User: The target is acylphosphatase from Rhodospirillales.

Target sequence: MKATHLIITGRVQGVGFRDWLAGEAHRLGLAGWVRNIGHDQVEALIAGETSAVEECLRTCRRGPPLASVKSITDANAQPPAEAGFHKLASRPHA

Starting minibinder: MLEEVNEILRELRKSYRKAKREGDQDLYNWAKNALEFMREIRSKLLSGKRDEAAKRILYVYRDNPDFFESESDAEELKRAMRRLIRKAERYMR

This is the structural model for those sequences.
Amino acid sequence: MKATHLIITGRVQGVGFRDWLAGEAHRLGLAGWVRNIGHDQVEALIAGETSAVEECLRTCRRGPPLASVKSITDANAQPPAEAGFHKLASRPHA
Amino acid sequence: MLEEVNEILRELRKSYRKAKREGDQDLYNWAKNALEFMREIRSKLLSGKRDEAAKRILYVYRDNPDFFESESDAEELKRAMRRLIRKAERYMR
């Protein structure tokens, strides 16, 4: 069981990144959430089996076909309060 | 395929203008990137690269199907996107 907080920077907004990540989370059995922040970042919490979290992190470095991921900052985090994977409203900052 | 792409470009320009007027950052970013993608597809179709266009459309769709309907609420745009996807699928069958 692992929970990881991500800040994904690049051309990652407006390319369907949030919906794509929700699909990856569903495929991998992960809970958490995703949202846009600022103009060039996606913030996410992903939680579940350690191997599934690590696989999700690997696929996030590529992202969906139209994305260009420049960097990912990841850190250990508390598990999400709610079950499932949720797309949250965009925010100006984390 | 070209007819659908031209129709989609017209609708995307409307969405782009709407997003600018209303300050809708998510719609703006989506419309801008979708325009860029559809211009790429149109360029391929106009230069006779129908195989490359269909493969590119389906590559994006299969990995991220929600991109094509993500931020838009325009039914005409959604219908044209669906027709394009179906035509690309039939072409590659």
């Amino acid at each position: 069981m692992k929970a990881t907080h991500l800040i994904i920077t690049g051309r990652v907004q407006g390319v369907g990144f949030r919906d794509w990540l929700a699909g990856e989370a569903h495929r991998l059995g992960l809970a958490g959430w995703v949202r846009n922040i600022g103009h060039d970042q996606v913030e996410a919490l992903i939680a579940g089996e350690t191997s599934a979290v690590e696989e999700c992190l690997r696929t996030c470095r590529r992202g969906p076909p139209l994305a260009s991921v420049k960097s990912i900052t990841d850190a250990n985090a508390q598990p999400p309060a709610e079950a499932g994977f949720h797309k949250l409203a965009s925010r100006p900052h984390a | 395929m070209l007819e659908e792409v031209n129709e989609i470009l017209r609708e995307l320009r409307k969405s782009y203008r709407k997003a600018k007027r209303e300050g809708d950052q998510d719609l703006y970013n989506w419309a801008k990137n979708a325009l860029e993608f559809m211009r790429e597809i149109r360029s391929k179709l106009l230069s006779g690269k129908r195989d490359e266009a269909a493969k590119r459309i389906l590559y994006v769709y299969r990995d991220n199907p929600d991109f094509f309907e993500s931020e838009s609420d325009a039914e005409e745009l959604k219908r044209a996107m669906r027709r394009l996807i179906r035509k690309a699928e039939r072409y590659m069958r």

All structures here are computed models, and the binding outcomes are predictions drawn from them, not measurements.

The binder's Asn33, in helix 2, hydrogen-bonds to the backbone of target Gln13 and Gly14 and rests against Gly14 and Val15. Following N33V, how does binding compare with the start?

Model: It is predicted to be better, so N33V is kept. Valine gives up the hydrogen bonds but still meets target Gly14 and Val15, and also reaches Leu66. A compact nonpolar side chain probably suits this hydrophobic patch.

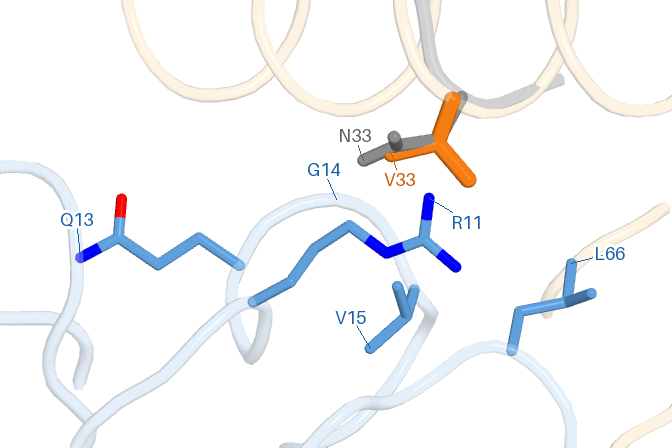
N33V beside target Arg11, Gln13, Gly14, Val15 and Leu66, with the old side chain gray, the new one orange and target residues blue. Here and below, any dashes link polar atoms that lie close in one sampled model; the discussion ignores those that don't recur across predictions.

User: Is V33L, replacing that valine against target Gly14, Val15 and Leu66, a help, a hindrance or neither?

Model: A large predicted hindrance, so Val33 stays. No reliable bound arrangement emerges. Leucine is also nonpolar but reaches farther, and may not fit so close to the target's loop.

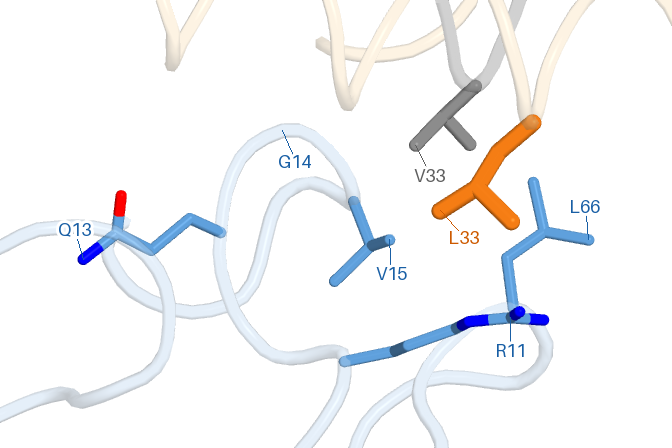
V33L with target Arg11, Gln13, Gly14, Val15 and Leu66.

User: The binder's Trp30, in helix 2, only grazes target Gly14. Does the W30Q variant show enhanced affinity over the best design so far?

Model: No, predicted affinity is greatly diminished, and the binder's placement becomes uncertain. So faint a contact doesn't explain the loss. The large ring may instead support the binder's own fold.

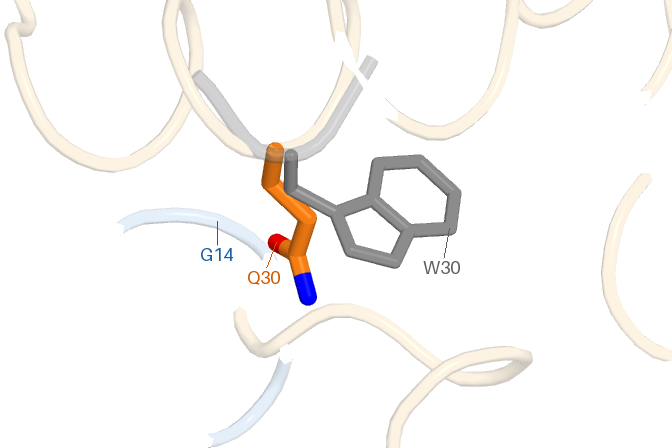
W30Q near target Gly14.

User: The binder's Phe67, in helix 4, lies against target Val15 and Leu66. True or false: F67L changes binding very little.

Model: False; modelled binding deteriorates sharply, with no dependable complex to inspect. Leucine may be too small to fill the space that the ring occupies against those two hydrophobic residues.

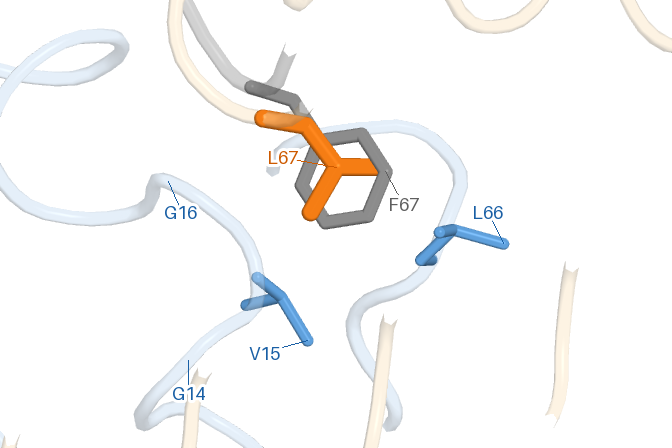
F67L with target Gly14, Val15, Gly16 and Leu66.

User: In helix 3, the binder's Val60 touches target Leu66. Does V60W leave the target bound more firmly?

Model: No, far less firmly in the prediction, which settles on no convincing placement. Tryptophan's double ring is probably too bulky for a site that accommodates valine.

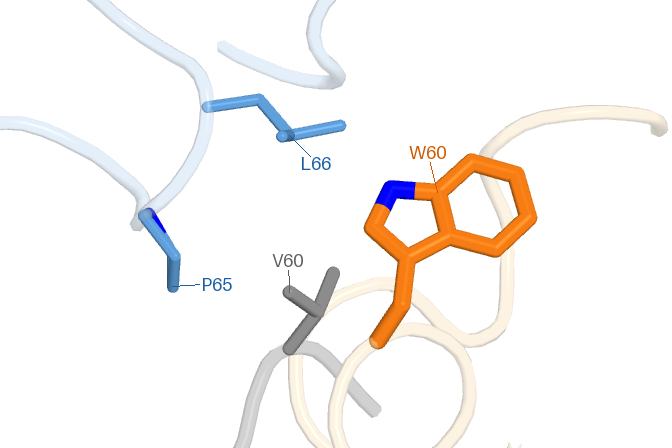
V60W beside target Pro65 and Leu66.

User: The binder's Phe37, in helix 2, also leans on target Leu66. Following F37I, how does the binder compare with the best design so far?

Model: It is expected to bind much worse, and its contacts can't be assigned with confidence. Isoleucine keeps the hydrophobic character but may lack the reach and flat face needed to cover target Leu66.

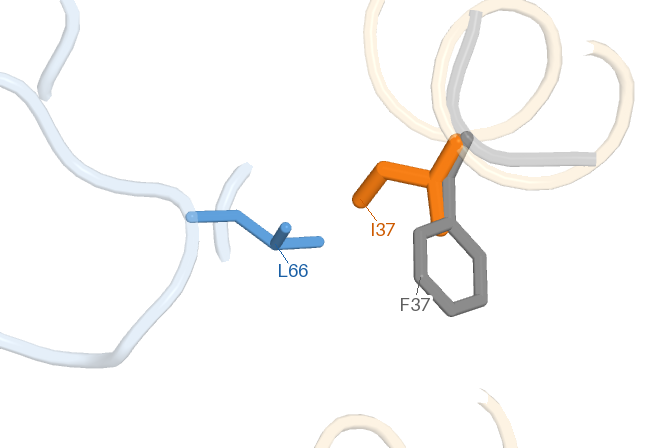
F37I near target Leu66, with the variant laid onto the earlier design's pose.

User: In the best design so far, Asp63 of helix 3 sits against target Pro65. What is the verdict on D63G: help, hindrance or neither?

Model: A large predicted help, and D63G joins N33V. The glycine only brushes target Trp20 and Pro65, while binder Asn64 gains contact with Trp20. Binder Asn29 stops packing against target Gln13, and binder Glu36 loses its salt bridge to target Arg11. Removing a charged side chain may let the binder settle more comfortably against this largely nonpolar surface, outweighing those losses.

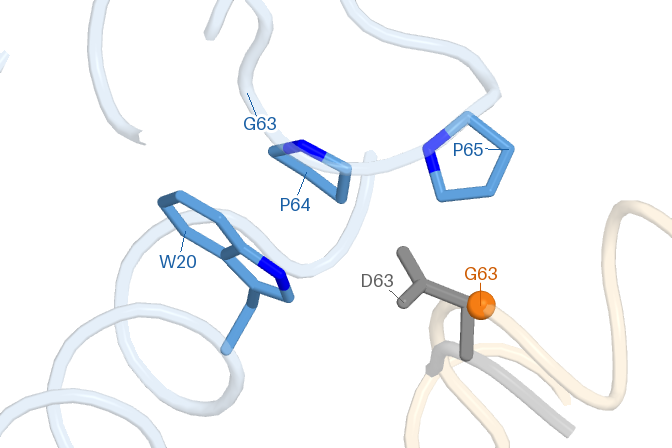
D63G with target Trp20, Gly63, Pro64 and Pro65.

User: Binder Trp30 still just skims target Gly14. Does W30E enhance affinity over this new best design?

Model: No, computed affinity is diminished. Glutamate skims target Gly14 much as tryptophan does, so the contacts offer no explanation. Trp30 stays.

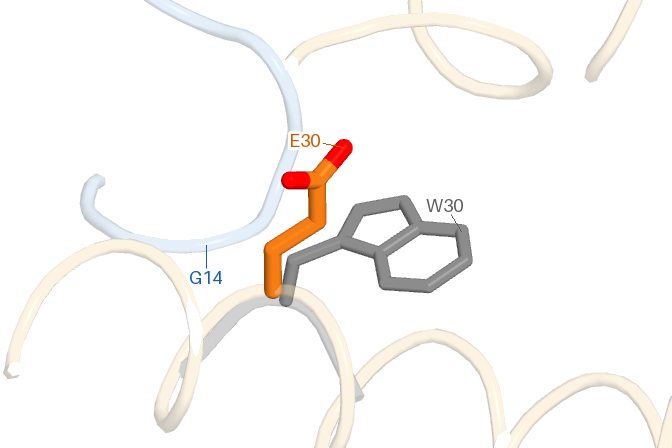
W30E near target Gly14.

User: The binder's Tyr59, in helix 3, rests on target Pro65. True or false: Y59F makes little difference to binding.

Model: True, as modelled. Phenylalanine rests on the same proline, which suggests that the hydroxyl adds little. The salt bridge from binder Glu36 to target Arg11 reappears without a clear benefit, and Tyr59 is retained.

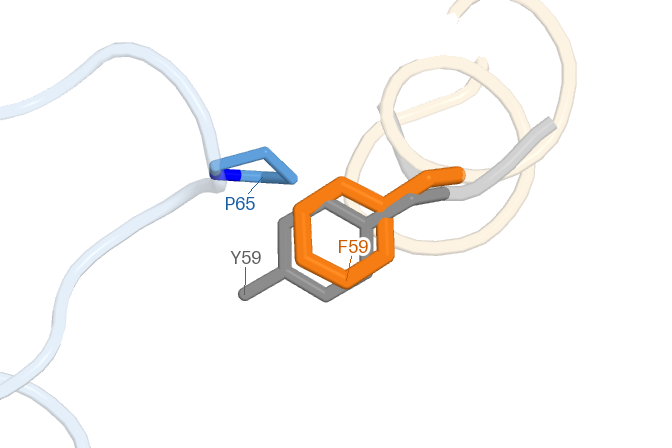
Y59F beside target Pro65.

User: The binder's Asp66, in helix 4, touches target Asp19, placing like charges close together. Is the target held more firmly after D66M?

Model: Yes, more firmly by prediction, and D66M is carried forward. Methionine keeps the contact with target Asp19 but has no charge, probably relieving repulsion. Binder Glu36 also regains its salt bridge with target Arg11.

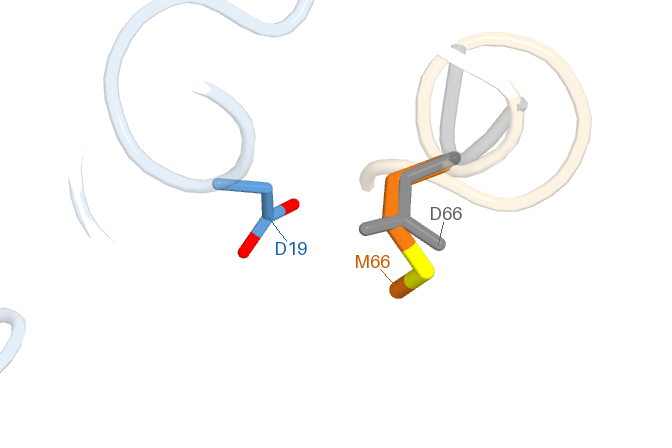
D66M beside target Asp19.

User: Binder Gly63 makes only glancing contact with target Trp20 and Pro65. Following G63V, how does binding compare with the best design so far?

Model: It is predicted to be worse. The new valine presses on target Pro65, while binder Val60 loses its contact there. Since glycine outperforms both aspartate and valine, bulk at this position may matter as well as charge.

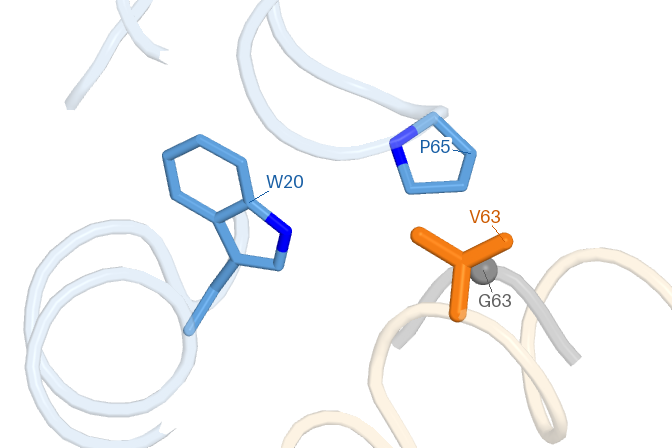
G63V with target Trp20 and Pro65.

User: F67D replaces the binder's ring against target Val15 and Leu66 with aspartate. Does it help, hinder or do neither?

Model: It hinders predicted binding severely. Asp67 loses both contacts and only just reaches target Asp19, and binder Val60 parts from target Pro65. A short, charged side chain probably leaves the hydrophobic patch poorly covered.

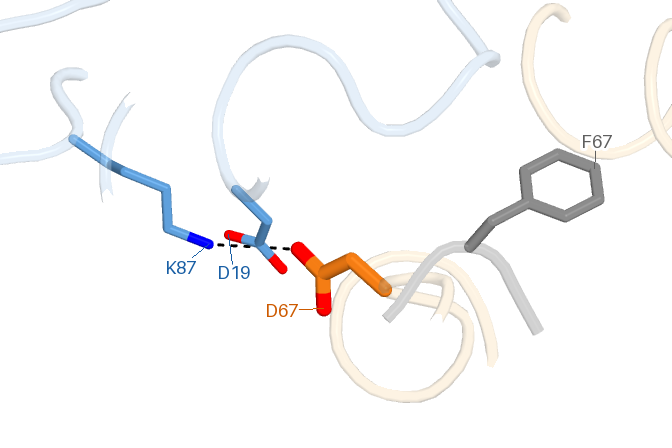
F67D near target Asp19 and Lys87, with the old binder laid onto the new pose.

User: W30L puts leucine where the binder's tryptophan lightly touches target Gly14. Does this variant show enhanced affinity?

Model: No, its expected affinity is much diminished. Leucine keeps that light touch, but the salt bridge from binder Glu71 to target Arg18 disappears. With glutamine, glutamate and leucine all falling short, tryptophan may help hold the binding surface in shape, though its target contacts don't establish that.

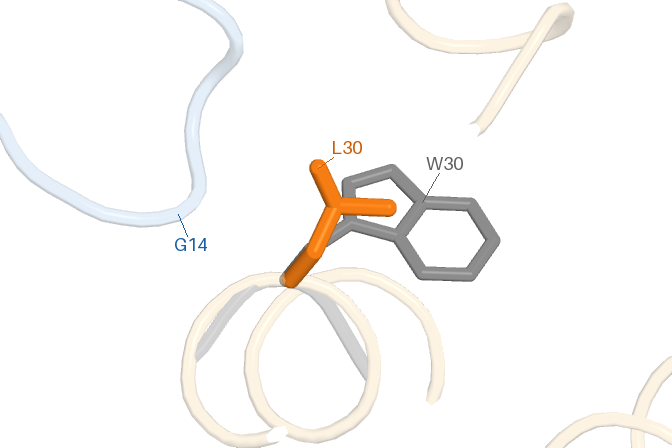
W30L near target Gly14.

User: With Gly63 and Met66 in place, binder Phe67 still contacts target Val15 and Leu66. True or false: F67L changes binding very little in this setting.

Model: False; predicted binding again deteriorates greatly. This time leucine is seen against both target residues, so the contact partners alone don't account for it. The ring's size and shape probably give a fuller fit.

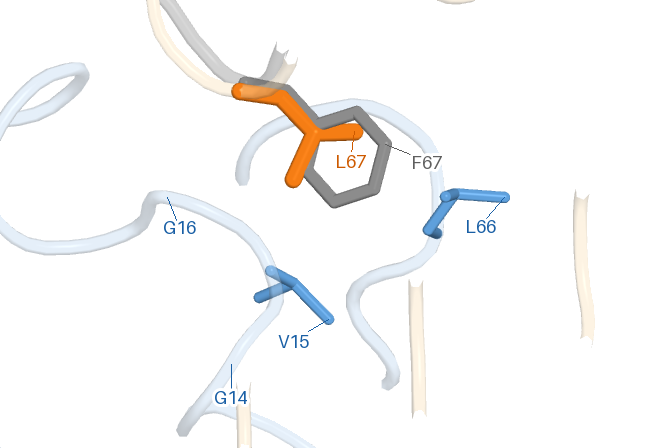
F67L beside target Gly14, Val15, Gly16 and Leu66.

User: Binder Val60 now meets both Pro65 and Leu66 of the target. Does V60I give a firmer hold than the best design so far?

Model: No, the modelled hold is about as firm, and Val60 stays. Isoleucine touches target Leu66 but not Pro65. The site seems to tolerate one extra carbon, though not the bulk of tryptophan.

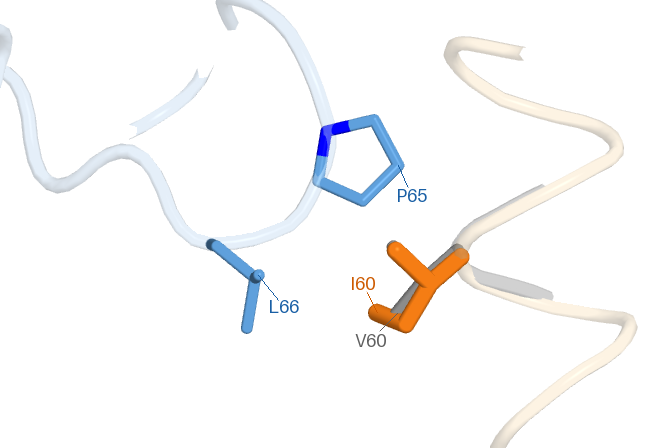
V60I with target Pro65 and Leu66.

User: Asn64, in a binder loop, hydrogen-bonds to the backbone of target Val15 and Gly16 and nestles against Trp20 and Pro64. How does the binder compare following N64Y?

Model: It is predicted to bind far worse. Tyrosine touches target Gly16, Trp20, Pro64 and Pro65 but makes neither backbone bond. Binder Asp26 also loses its hydrogen bonds to target Asn36 and Ser90, and binder Met66 leaves target Asp19. The large ring probably both removes a polar anchor and shifts the binder.

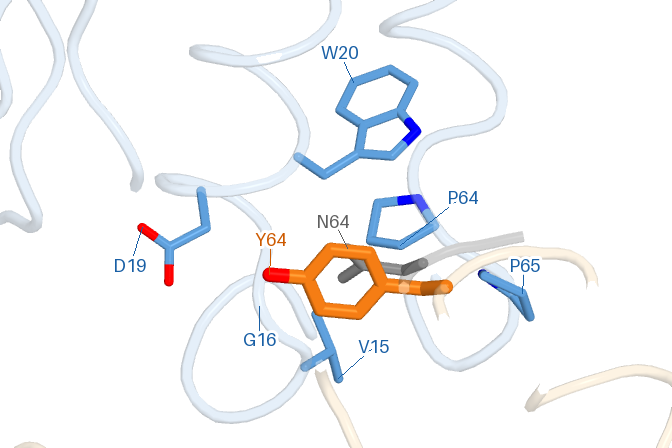
N64Y with target Val15, Gly16, Asp19, Trp20, Pro64 and Pro65.

User: N64L replaces the same asparagine, bonded to target Val15 and Gly16, with a side chain of similar size. Help, hindrance or neither?

Model: A hindrance, in the prediction. Leucine lies against target Gly16 and Trp20 without the backbone bonds. Binder Asp26 loses its hydrogen bond to target Asn36, and binder Glu71 its salt bridge to target Arg18. Size alone seems insufficient, which points to asparagine's amide as the useful feature.

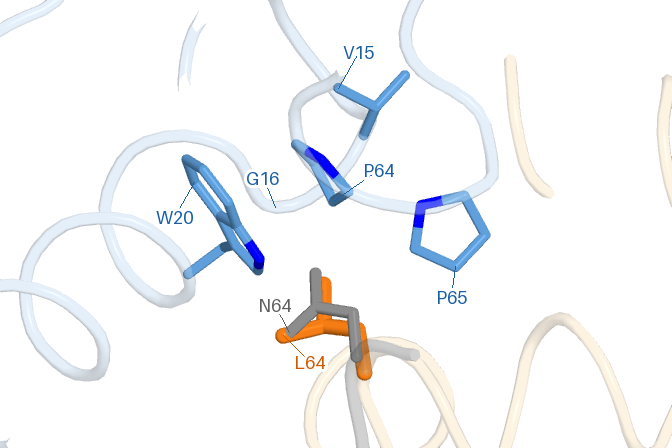
N64L with target Val15, Gly16, Trp20, Pro64 and Pro65.

User: Binder Val33 now sits against target Gly14 and Val15. Does V33D enhance affinity over the best design so far?

Model: No, computed affinity drops steeply. Aspartate forms a salt bridge with target Arg11 and still touches Gly14, but loses Val15. Binder Asn29 gains packing against target Gln13, while binder Val60 and Asn64 lose touch with target Pro65 and Trp20, respectively. The new charge pair apparently cannot repay the lost nonpolar packing.

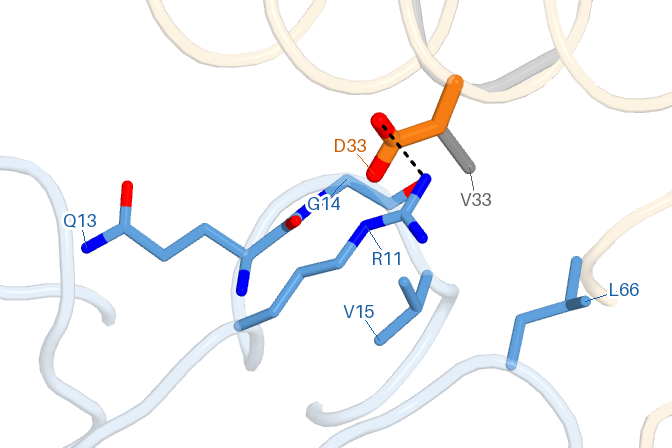
V33D with target Arg11, Gln13, Gly14, Val15 and Leu66.

User: The binder's Glu36, in helix 2, forms a salt bridge with target Arg11. True or false: E36D changes binding very little.

Model: True, according to the prediction, and Glu36 is retained. The shorter aspartate makes no lasting contact with the target, suggesting that this salt bridge contributes little.

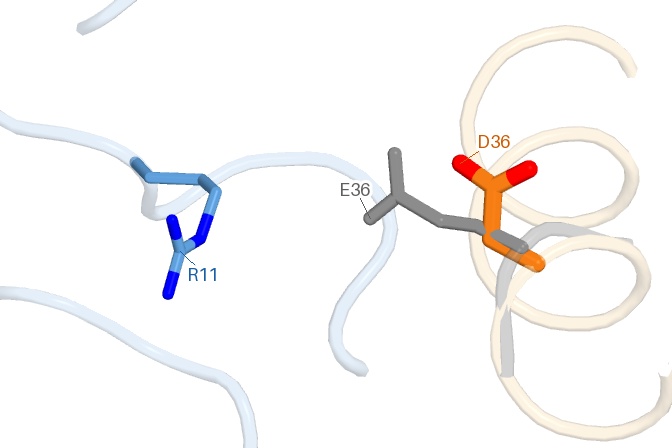
E36D near target Arg11.

User: Which design is best overall?

Model: The one combining N33V, D63G and D66M. It is predicted to bind far better than the start, and its interface is modelled with confidence.

Its sequence: MLEEVNEILRELRKSYRKAKREGDQDLYNWAKVALEFMREIRSKLLSGKRDEAAKRILYVYRGNPMFFESESDAEELKRAMRRLIRKAERYMR

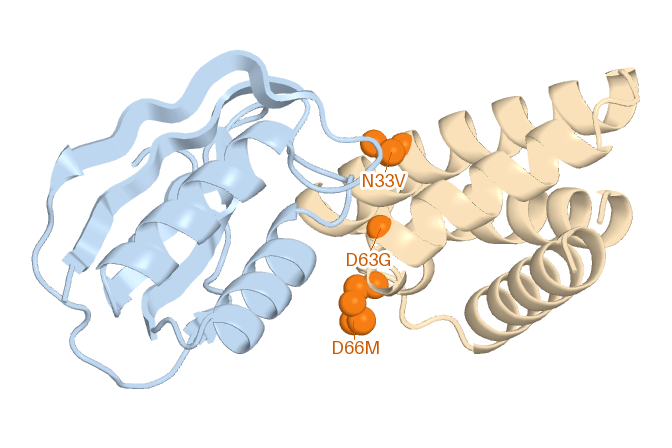
The final complex, with the target pale blue, the binder pale orange and side chains that differ from the start as orange spheres.

User: What does this target want from a binder?

Model: The predictions favor closely fitted nonpolar side chains over the target's loops at Gly14, Val15, Pro65 and Leu66. On the binder, that means valine at 33, phenylalanine at 37 and 67, valine or isoleucine at 60, and tyrosine or phenylalanine at 59. They also favor binder Asn64 for bonding to the target's backbone, glycine at 63 to leave room, and uncharged methionine at 66 opposite target Asp19. Binder Trp30 is preferred despite its minimal contact.

Binder Asp26 and Glu71 pair with target Arg18, and binder Asn29 and Ser70 hydrogen-bond to target Gln13 and Asp19, respectively, but no variant tests those positions directly. The salt bridge to target Arg11 appears dispensable.

On the binder, the predictions disfavor extra bulk at 33 or 63, a very large residue at 60, negative charge at 33, 63, 66 or 67, loss of the rings at 30, 37 or 67, and trading Asn64's hydrogen bonds for hydrophobic contact.